Scientist: An arginine on a helix of the target, a bacterial YlxR domain-containing protein, brings a positive charge to the edge of a hydrophobic patch. Our binder is an antibody Fv, numbered sequentially along each chain.

The target is: MAQKLHQPIRMCVVCRERFAQVGLLRLQCRNGKLEPYGKEGRSFYMCRSCIEHKKTPGQLSRQCKSGATVELMNRLKEIIVNDG

The starting design is: VH: QVQLLESGGKLVKPGGSLRLSCAASGFTFTLYGMIWIRQAPGKGLEWISYISATGKKIIYADSLMGRFTISRDNAKNSLYLQMNSLRTEDTAVYYCARVFSLQTVDGDFVYIVDHWGQGTLVTVSS VL: DIVMTQSPLSLPVTPGEPASISCRSSQSLLYSNGYTSLEWYLQKPGQSPQLLIYLASVRASGVPDRFSGSGSGTDFTLKISRVEAEDAGVYYCMQVRQLPFTFGGGTKVEIK

A model of the two together, with the target as the first chain:
Amino acid sequence: MAQKLHQPIRMCVVCRERFAQVGLLRLQCRNGKLEPYGKEGRSFYMCRSCIEHKKTPGQLSRQCKSGATVELMNRLKEIIVNDG
Amino acid sequence: QVQLLESGGKLVKPGGSLRLSCAASGFTFTLYGMIWIRQAPGKGLEWISYISATGKKIIYADSLMGRFTISRDNAKNSLYLQMNSLRTEDTAVYYCARVFSLQTVDGDFVYIVDHWGQGTLVTVSS
Amino acid sequence: DIVMTQSPLSLPVTPGEPASISCRSSQSLLYSNGYTSLEWYLQKPGQSPQLLIYLASVRASGVPDRFSGSGSGTDFTLKISRVEAEDAGVYYCMQVRQLPFTFGGGTKVEIK
């Protein structure tokens, strides 16, 4: 007998709205640098529409405990832009 | 509000050329890859080509190699498809669509295709 | 290339009844981070395809909650809990796990 899958709900740190976790970007910070979420450690969530939100640089600064907002936004763009 | 609008489809003769355009608005164009998809009358959907957000990565369907060229002008928020040596089997509605990508820790990319245009009809007939 | 196989090819449905469409991929669509790169589209007669479901199970904006997607790996299902007349059309699955992106052959849903 198979168990039903649960759809965890998480909050986007930028817009504060709730979404299914599977539909959110899951990110982390290590040593003040933004990264895709790996396998362990604290993560936070952001919806795709908030990539362009005016509050995103400040929120990344808070999440990564870093005032280097330009570097954080550049790293976010590297995470989402496939120039492979 | 995300909008994609294709244009340039028309009747052309076999062996002819045609350039399609896709105008993007309502989002930051330079953050998204783009694709062209086509659908022949009464048939299913076929992916044609991909171009990355900066234009550095371009991939074509094998069946179309050498005849079609995808390009983008990020200053004009526009995507293009130059089609040369057209054949009757190229008759289709052509759609543009945007591609969101997200890097994994492994360096792979997750893709989401989330918005399509309305399409533009290309007819290749004598 | 990843081959996408849909079934059934045609699905006549009585209004108000459920519908279920199956899609199978020749390779896993799962990423190491848990994402599954499978999308579902509806193309209504005379219209362009519209996105219903992305990442296998996330409803696109504006899509009614009677539509649900499930599955991971290679086996996927789109369910419509109570079919309405406006749901008629051809449903496609598409894998976006890797290029070339590929589509299933389509499932024509007809309202009886």

Colleague: All the structures and outcomes we discuss are computed predictions about the interface, not measurements.

Scientist: The first variant changes heavy-chain phenylalanine 27 to proline, tyrosine 32 to phenylalanine and threonine 104 to alanine, plus light-chain tyrosine 54 to leucine. Tyr32 has no steady contact, while the others graze target Glu52, Pro36, and Gly23 and Arg48, respectively. Is it expected to bind worse?

Colleague: Yes, it is predicted to, and no reliable pose emerges. No single substitution can be blamed.

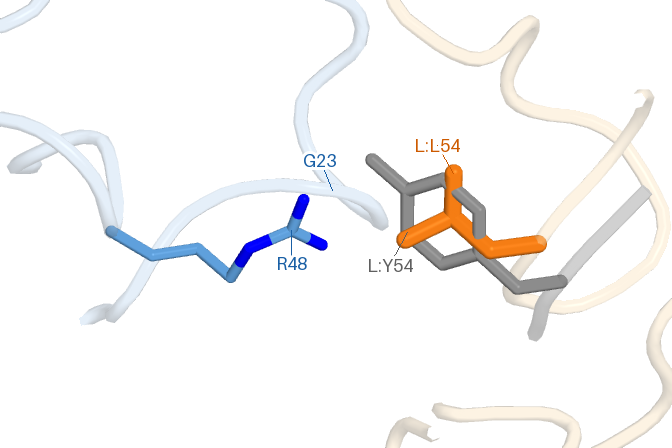
Light-chain tyrosine 54 to leucine, with the old side chain gray, the new one orange, and target Gly23 and Arg48 blue. Each close-up shows one of several predicted models, with close polar atoms joined by dashes; some don't hold up in repeat predictions, and the text doesn't count them.

Scientist: Heavy-chain Leu102, in CDR-H3, rests on target Leu25. Would the leucine 102 to phenylalanine variant be expected to bind less well?

Colleague: No, it is predicted to bind better, and this becomes the parent sequence. The ring also rests on Leu25, perhaps covering that hydrophobic strand more fully.

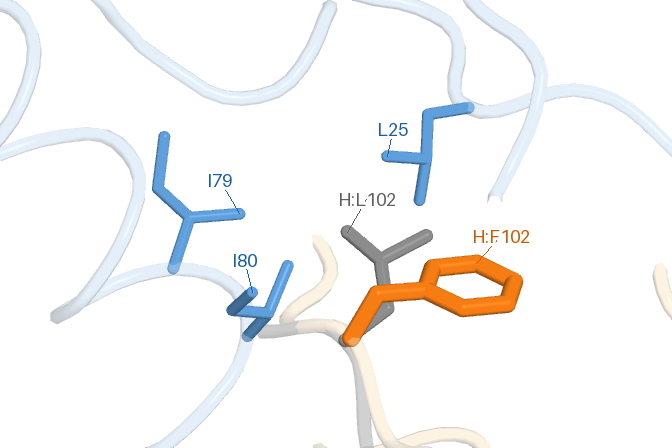
Heavy-chain leucine 102 to phenylalanine, with target Leu25, Ile79 and Ile80.

Scientist: Heavy-chain Gln103 lies against target Ile79, their backbones hydrogen-bonded. True or false: glutamine 103 to arginine is predicted to favor binding.

Colleague: False; predicted binding is about unchanged, so the parent stays. Both contacts persist, and a backbone bond presumably tolerates different side chains. Heavy-chain Ser52 switches its hydrogen bond from target Asp83 to the Asn82 backbone.

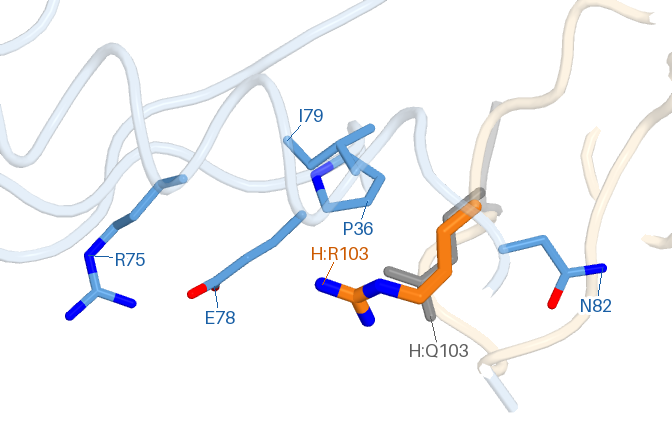
Heavy-chain glutamine 103 to arginine, with target Glu78 and Ile79.

Scientist: Heavy-chain Phe27, in CDR-H1, grazes target Glu52. Is the phenylalanine 27 to leucine variant expected to bind worse?

Colleague: No, about equally in the prediction. Leucine is just as peripheral, suggesting the ring adds little.

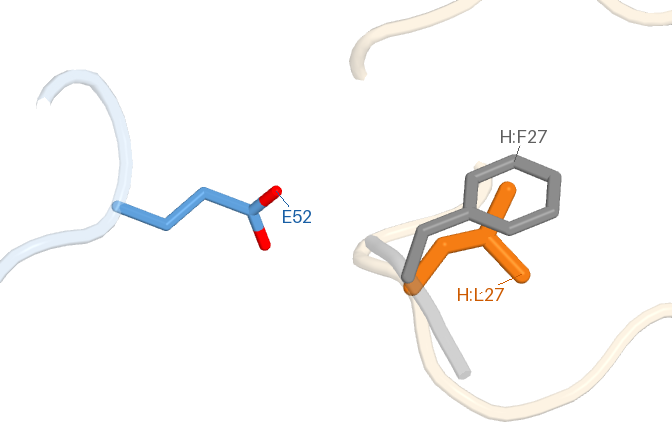
Heavy-chain phenylalanine 27 to leucine, with target Glu52.

Scientist: Light-chain Ser57, in CDR-L2, hydrogen-bonds to target Gln7. Would one anticipate a drop in predicted binding from serine 57 to glutamate?

Colleague: No, comparable binding is expected. Glutamate bonds to Gln7 through its own backbone, so its charge apparently goes unused.

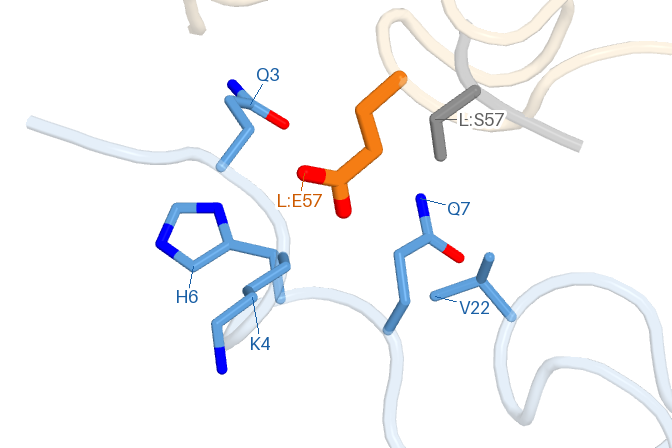
Light-chain serine 57 to glutamate, with target Lys4 and Gln7.

Scientist: Take heavy-chain phenylalanine 100 to histidine, phenylalanine 109 to glycine and aspartate 114 to serine, with light-chain tyrosine 54 to arginine. Phe100 touches target Leu25, Arg48, Ile51 and Ile80, and Phe109 touches Asn82. Asp114 forms a salt bridge with Arg48, which Tyr54 brushes. True or false: this would favor binding, as modelled.

Colleague: False; it is predicted to disfavor binding heavily, leaving no dependable pose. Lost hydrophobic packing and lost charge pairing could both contribute.

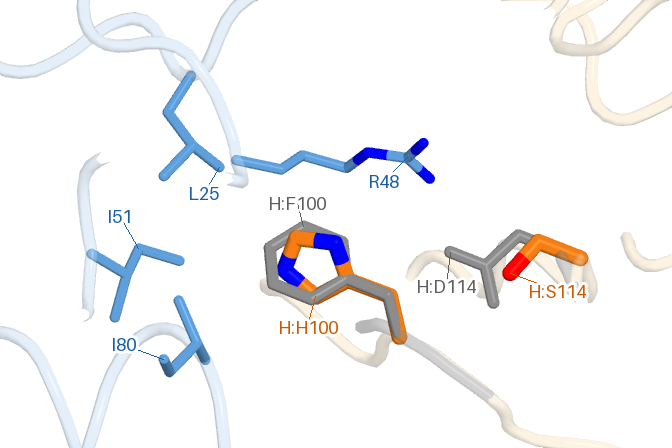
Heavy-chain phenylalanine 100 to histidine and aspartate 114 to serine, overlaid on the earlier pose, with target Leu25, Arg48, Ile51 and Ile80.

Scientist: Light-chain Tyr54, in the framework, skims target Gly23 and Arg48. Is tyrosine 54 to phenylalanine predicted to weaken binding?

Colleague: No, modelled binding is similar. Phenylalanine makes no lasting contact, and heavy-chain Ile112 leaves target Arg48. The hydroxyl seems dispensable.

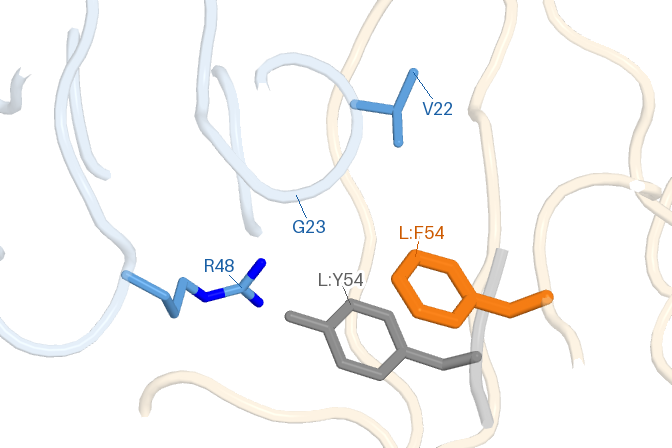
Light-chain tyrosine 54 to phenylalanine, with target Gly23 and Arg48.

Scientist: Heavy-chain Phe109, in CDR-H3, leans on target Asn82. Would the phenylalanine 109 to tryptophan variant be expected to bind less well?

Colleague: No, predicted binding improves, and tryptophan joins the parent sequence. It spans target Ile79, Ile80, Val81 and Asn82, so broader packing by the indole probably helps. Heavy-chain Tyr32 also gains a hydrogen bond to target Glu52.

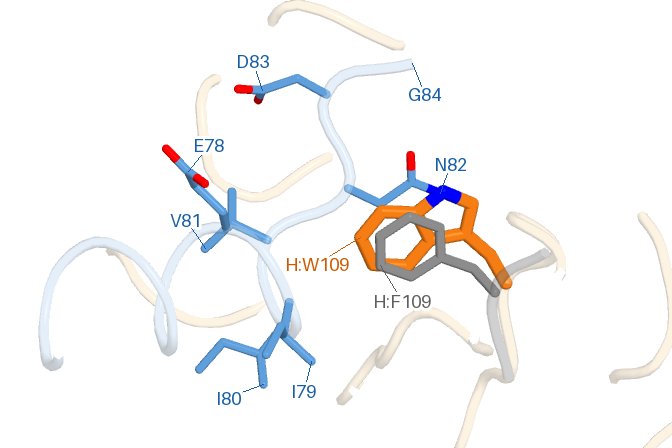
Heavy-chain phenylalanine 109 to tryptophan, with target Ile79 through Asn82.

Scientist: Heavy-chain Gln103 now makes only its backbone bond to target Ile79. True or false: glutamine 103 to arginine is expected to favor binding here.

Colleague: False; computed binding is much the same. Arginine adds packing against Ile79, and heavy-chain Ser52 bonds to the target's Asn82 backbone, without evident benefit.

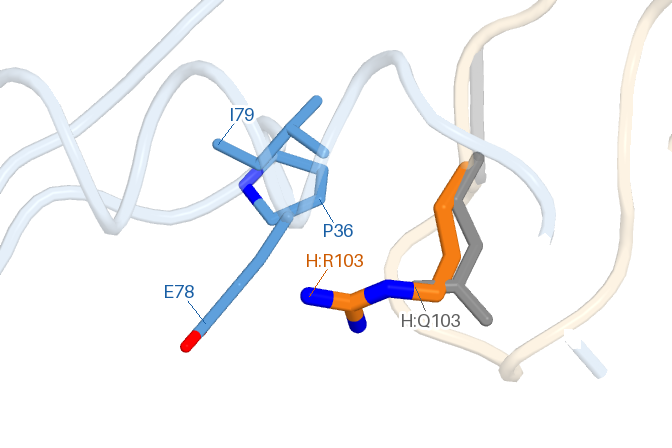
Heavy-chain glutamine 103 to arginine, with target Pro36, Glu78 and Ile79.

Scientist: Starting from that same backbone contact, is the heavy-chain glutamine 103 to tyrosine variant expected to bind worse?

Colleague: No, about equally, by prediction. Tyrosine keeps the bond and lies against target Ile79. Shifts elsewhere may offset that packing: heavy-chain Tyr32 loses its bond, and heavy-chain Arg98 nears the like-charged target Arg48.

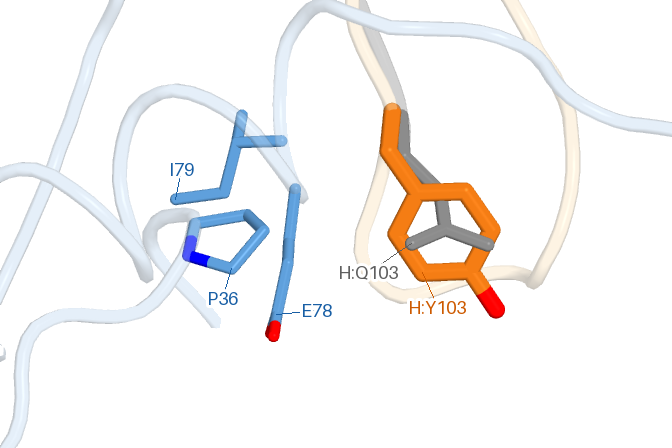
Heavy-chain glutamine 103 to tyrosine, with target Pro36, Glu78 and Ile79.

Scientist: Consider heavy-chain tyrosine 32 to phenylalanine, threonine 54 to serine and phenylalanine 100 to tyrosine, with light-chain tyrosine 35 to phenylalanine. The first two hydrogen-bond to target Glu52 and Asp83 respectively, Phe100 occupies the hydrophobic patch, and Tyr35 touches target Val22. Would one anticipate a drop in computed binding?

Colleague: Yes, predicted binding is far weaker, with no trustworthy pose. A hydroxyl at heavy-chain position 100 might suit that patch poorly, but its effect isn't isolated.

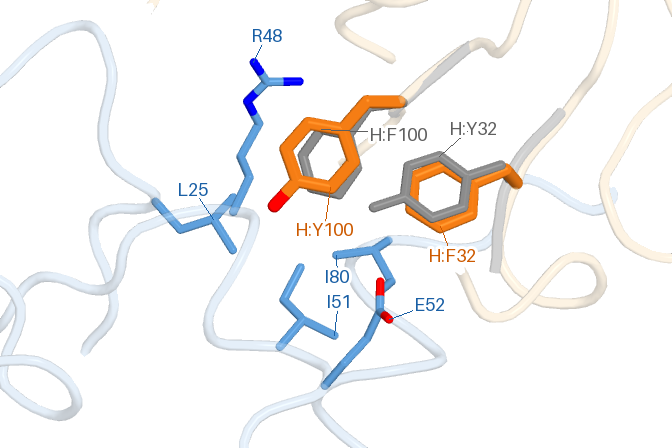
Heavy-chain phenylalanine 100 to tyrosine and tyrosine 32 to phenylalanine, overlaid on the earlier pose, with target Leu25, Ile51, Glu52 and Ile80.

Scientist: Light-chain Tyr35, in CDR-L1, sits against target Val22. True or false: tyrosine 35 to arginine is predicted to favor binding.

Colleague: True, as modelled, and it is carried forward. Arginine keeps that packing and hydrogen-bonds to the backbones of target Val22 and Leu24, probably because its long, donor-rich side chain suits exposed carbonyls. Heavy-chain Tyr32 loses its bond to target Glu52, which heavy-chain Leu31 now touches.

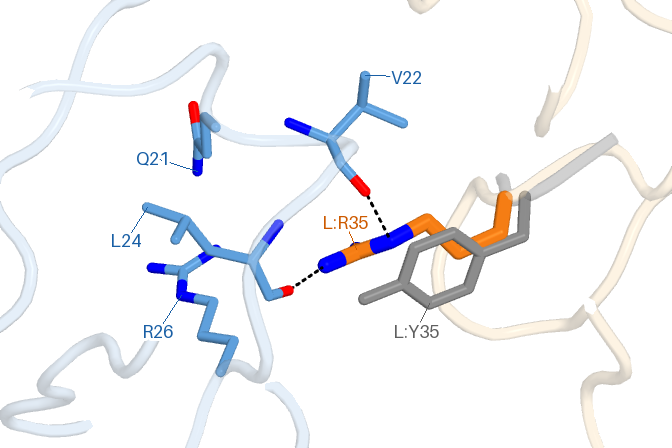
Light-chain tyrosine 35 to arginine, with target Val22 and Leu24.

Scientist: Next come heavy-chain tyrosine 50 to glutamine, alanine 53 to tryptophan and isoleucine 112 to glutamine, with light-chain leucine 55 to valine. Tyr50 grazes target Asn82; the others contact target Val81, Arg48 and Val22, respectively. Is this variant expected to bind worse?

Colleague: Yes, far worse in the prediction. Heavy-chain Trp53 reaches target Val81 and Asn82, and heavy-chain Gln112 bonds to Arg48, but light-chain Arg35 loses its Val22 packing and Leu24 bond. The combination may shift the antibody, though the contacts don't clearly explain so large a drop.

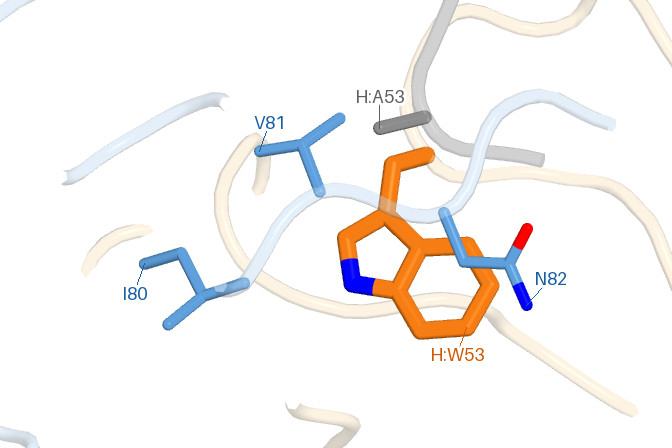
Heavy-chain alanine 53 to tryptophan, with target Ile80, Val81 and Asn82.

Scientist: In this parent, heavy-chain Gln103 both touches target Ile79 and bonds to its backbone. Would the glutamine 103 to arginine variant be expected to bind less well?

Colleague: No, comparable binding is predicted. Arginine additionally reaches target Pro36, but the preserved backbone pairing seems to matter more.

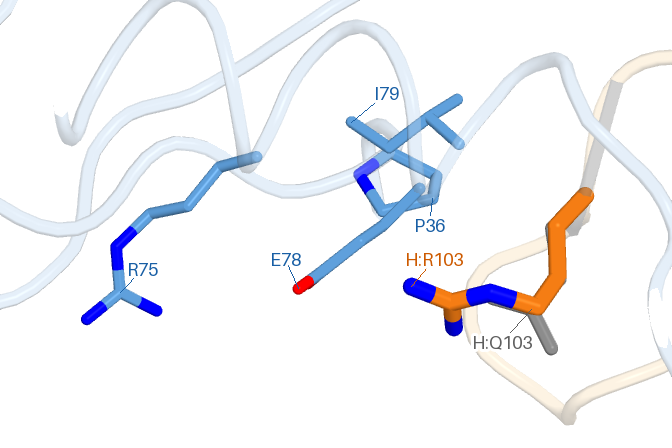
Heavy-chain glutamine 103 to arginine, with target Pro36 and Ile79.

Scientist: Now combine heavy-chain serine 52 to tyrosine, glutamine 103 to arginine, tyrosine 111 to leucine and isoleucine 112 to aspartate. Ser52 skims target Asn82 and Asp83, Gln103 holds Ile79, Tyr111 hydrogen-bonds to Asn82, and Ile112 touches Arg48. True or false: this would favor binding, as modelled.

Colleague: True, by prediction, and all four enter the parent sequence. Tyr52 covers target Asn82 through Gly84, Arg103 adds a bond to the target's Glu78 backbone, and Asp112 forms a salt bridge with target Arg48, while Leu111 scarcely reaches Asn82. Heavy-chain Ala53 and Thr54 gain backbone bonds to the target's tail. Charge pairing and a closer fit to the tail plausibly help, but no substitution earns the credit alone.

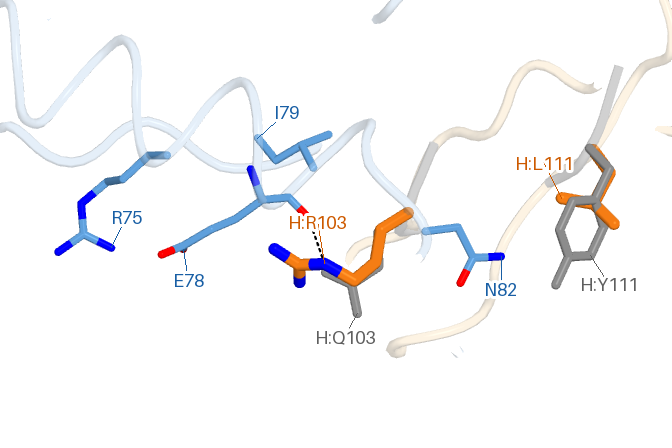
Heavy-chain glutamine 103 to arginine and tyrosine 111 to leucine, with target Glu78, Ile79 and Asn82.

Scientist: Take heavy-chain lysine 57 to arginine, arginine 103 to tyrosine and leucine 111 to isoleucine, with light-chain valine 58 to tyrosine. In order, the old residues touch target Gly84, bond to Glu78 and Ile79, graze Asn82, and touch Val22. Is this variant predicted to bind worse?

Colleague: Yes, far worse, as computed. Heavy-chain Tyr103 lacks the Glu78 bond, while light-chain Tyr58 spreads over target Ala20, Val22 and Gly23. Tyrosine at 103 is neutral in an earlier parent, and these contacts leave the large loss unexplained.

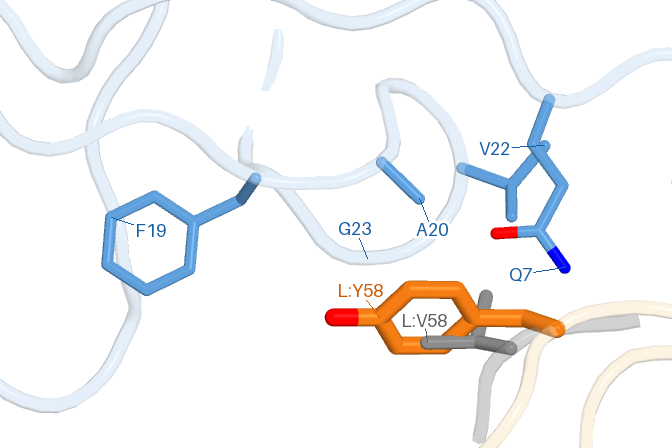
Light-chain valine 58 to tyrosine, with target Ala20, Val22 and Gly23.

Scientist: Heavy-chain Val105 meets Gly38 in a target loop. Would one anticipate a drop in modelled binding from valine 105 to serine?

Colleague: No, comparable binding is expected. Serine only brushes target Pro36 through Gly38, and heavy-chain Phe102 loses Pro36, suggesting this edge contributes little.

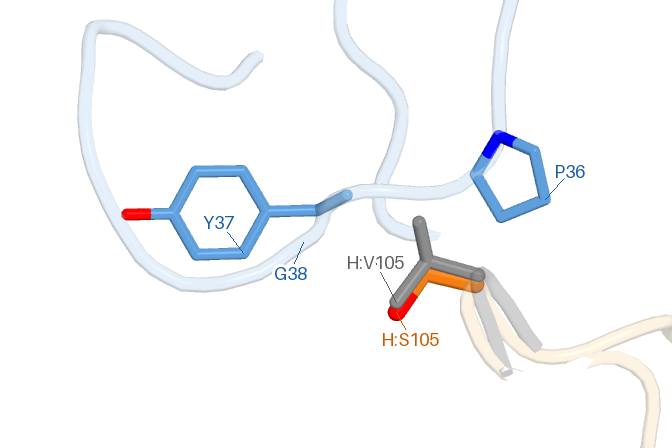
Heavy-chain valine 105 to serine, with target Pro36, Tyr37 and Gly38.

Scientist: Consider heavy-chain threonine 28 to arginine, tyrosine 52 to arginine, alanine 53 to serine and aspartate 114 to tryptophan. Thr28 touches target Glu52, Tyr52 and Ala53 hold the tail, and Asp114 pairs with target Arg48. True or false: this is expected to favor binding.

Colleague: False; predicted binding falls sharply. Trp114 touches Arg48 without a salt bridge, Arg28 approaches the like-charged target Lys77, Arg52 covers less of the tail, and Ser53 lacks the backbone bond to target Asn82. Any of these could contribute.

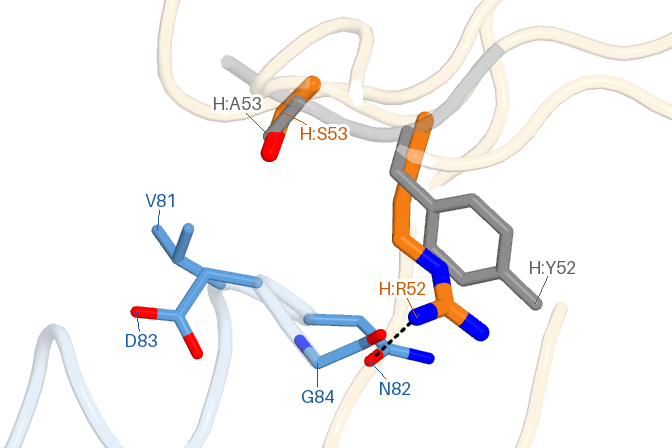
Heavy-chain tyrosine 52 to arginine and alanine 53 to serine, with target Val81 through Gly84.

Scientist: Which design comes out best overall?

Colleague: The one with heavy-chain Tyr52, Phe102, Arg103, Trp109, Leu111 and Asp112, plus light-chain Arg35. It is predicted to bind far better than the start, with a confidently modelled interface.

Its sequence is: VH: QVQLLESGGKLVKPGGSLRLSCAASGFTFTLYGMIWIRQAPGKGLEWISYIYATGKKIIYADSLMGRFTISRDNAKNSLYLQMNSLRTEDTAVYYCARVFSFRTVDGDWVLDVDHWGQGTLVTVSS VL: DIVMTQSPLSLPVTPGEPASISCRSSQSLLYSNGRTSLEWYLQKPGQSPQLLIYLASVRASGVPDRFSGSGSGTDFTLKISRVEAEDAGVYYCMQVRQLPFTFGGGTKVEIK

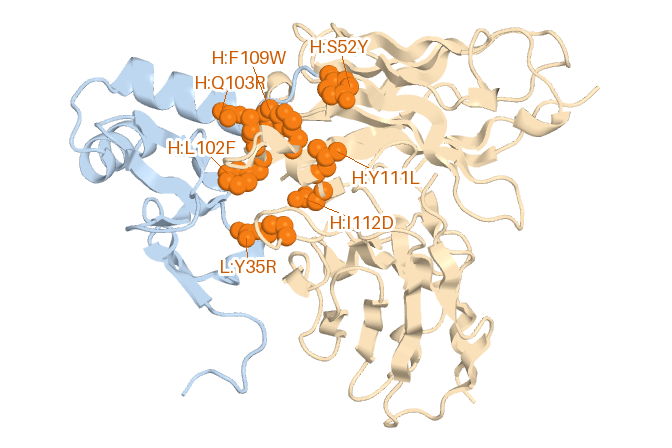
The final complex, target pale blue and binder pale orange, with side chains that differ from the start as orange spheres.

Scientist: What does this target want from a binder?

Colleague: The predictions favor aromatic CDR-H3 side chains on the hydrophobic surface around target Leu25, Ile79 and Ile80: heavy-chain Phe100, Phe102 and Trp109. They also favor light-chain Arg35 donating hydrogen bonds to the target backbone. Those last three each have support from a single substitution. Combined variants suggest heavy-chain aspartates at 112 and 114 beside target Arg48, and heavy-chain Tyr52 with a small Ala53 along the tail.

Heavy-chain position 103 pairs through its backbone and accepts glutamine, arginine or tyrosine. The predictions disfavor combinations that make heavy-chain Phe100 more polar, remove the heavy-chain Asp114 salt bridge, or add bulk at heavy-chain 53 or light-chain 58, even when new contacts appear.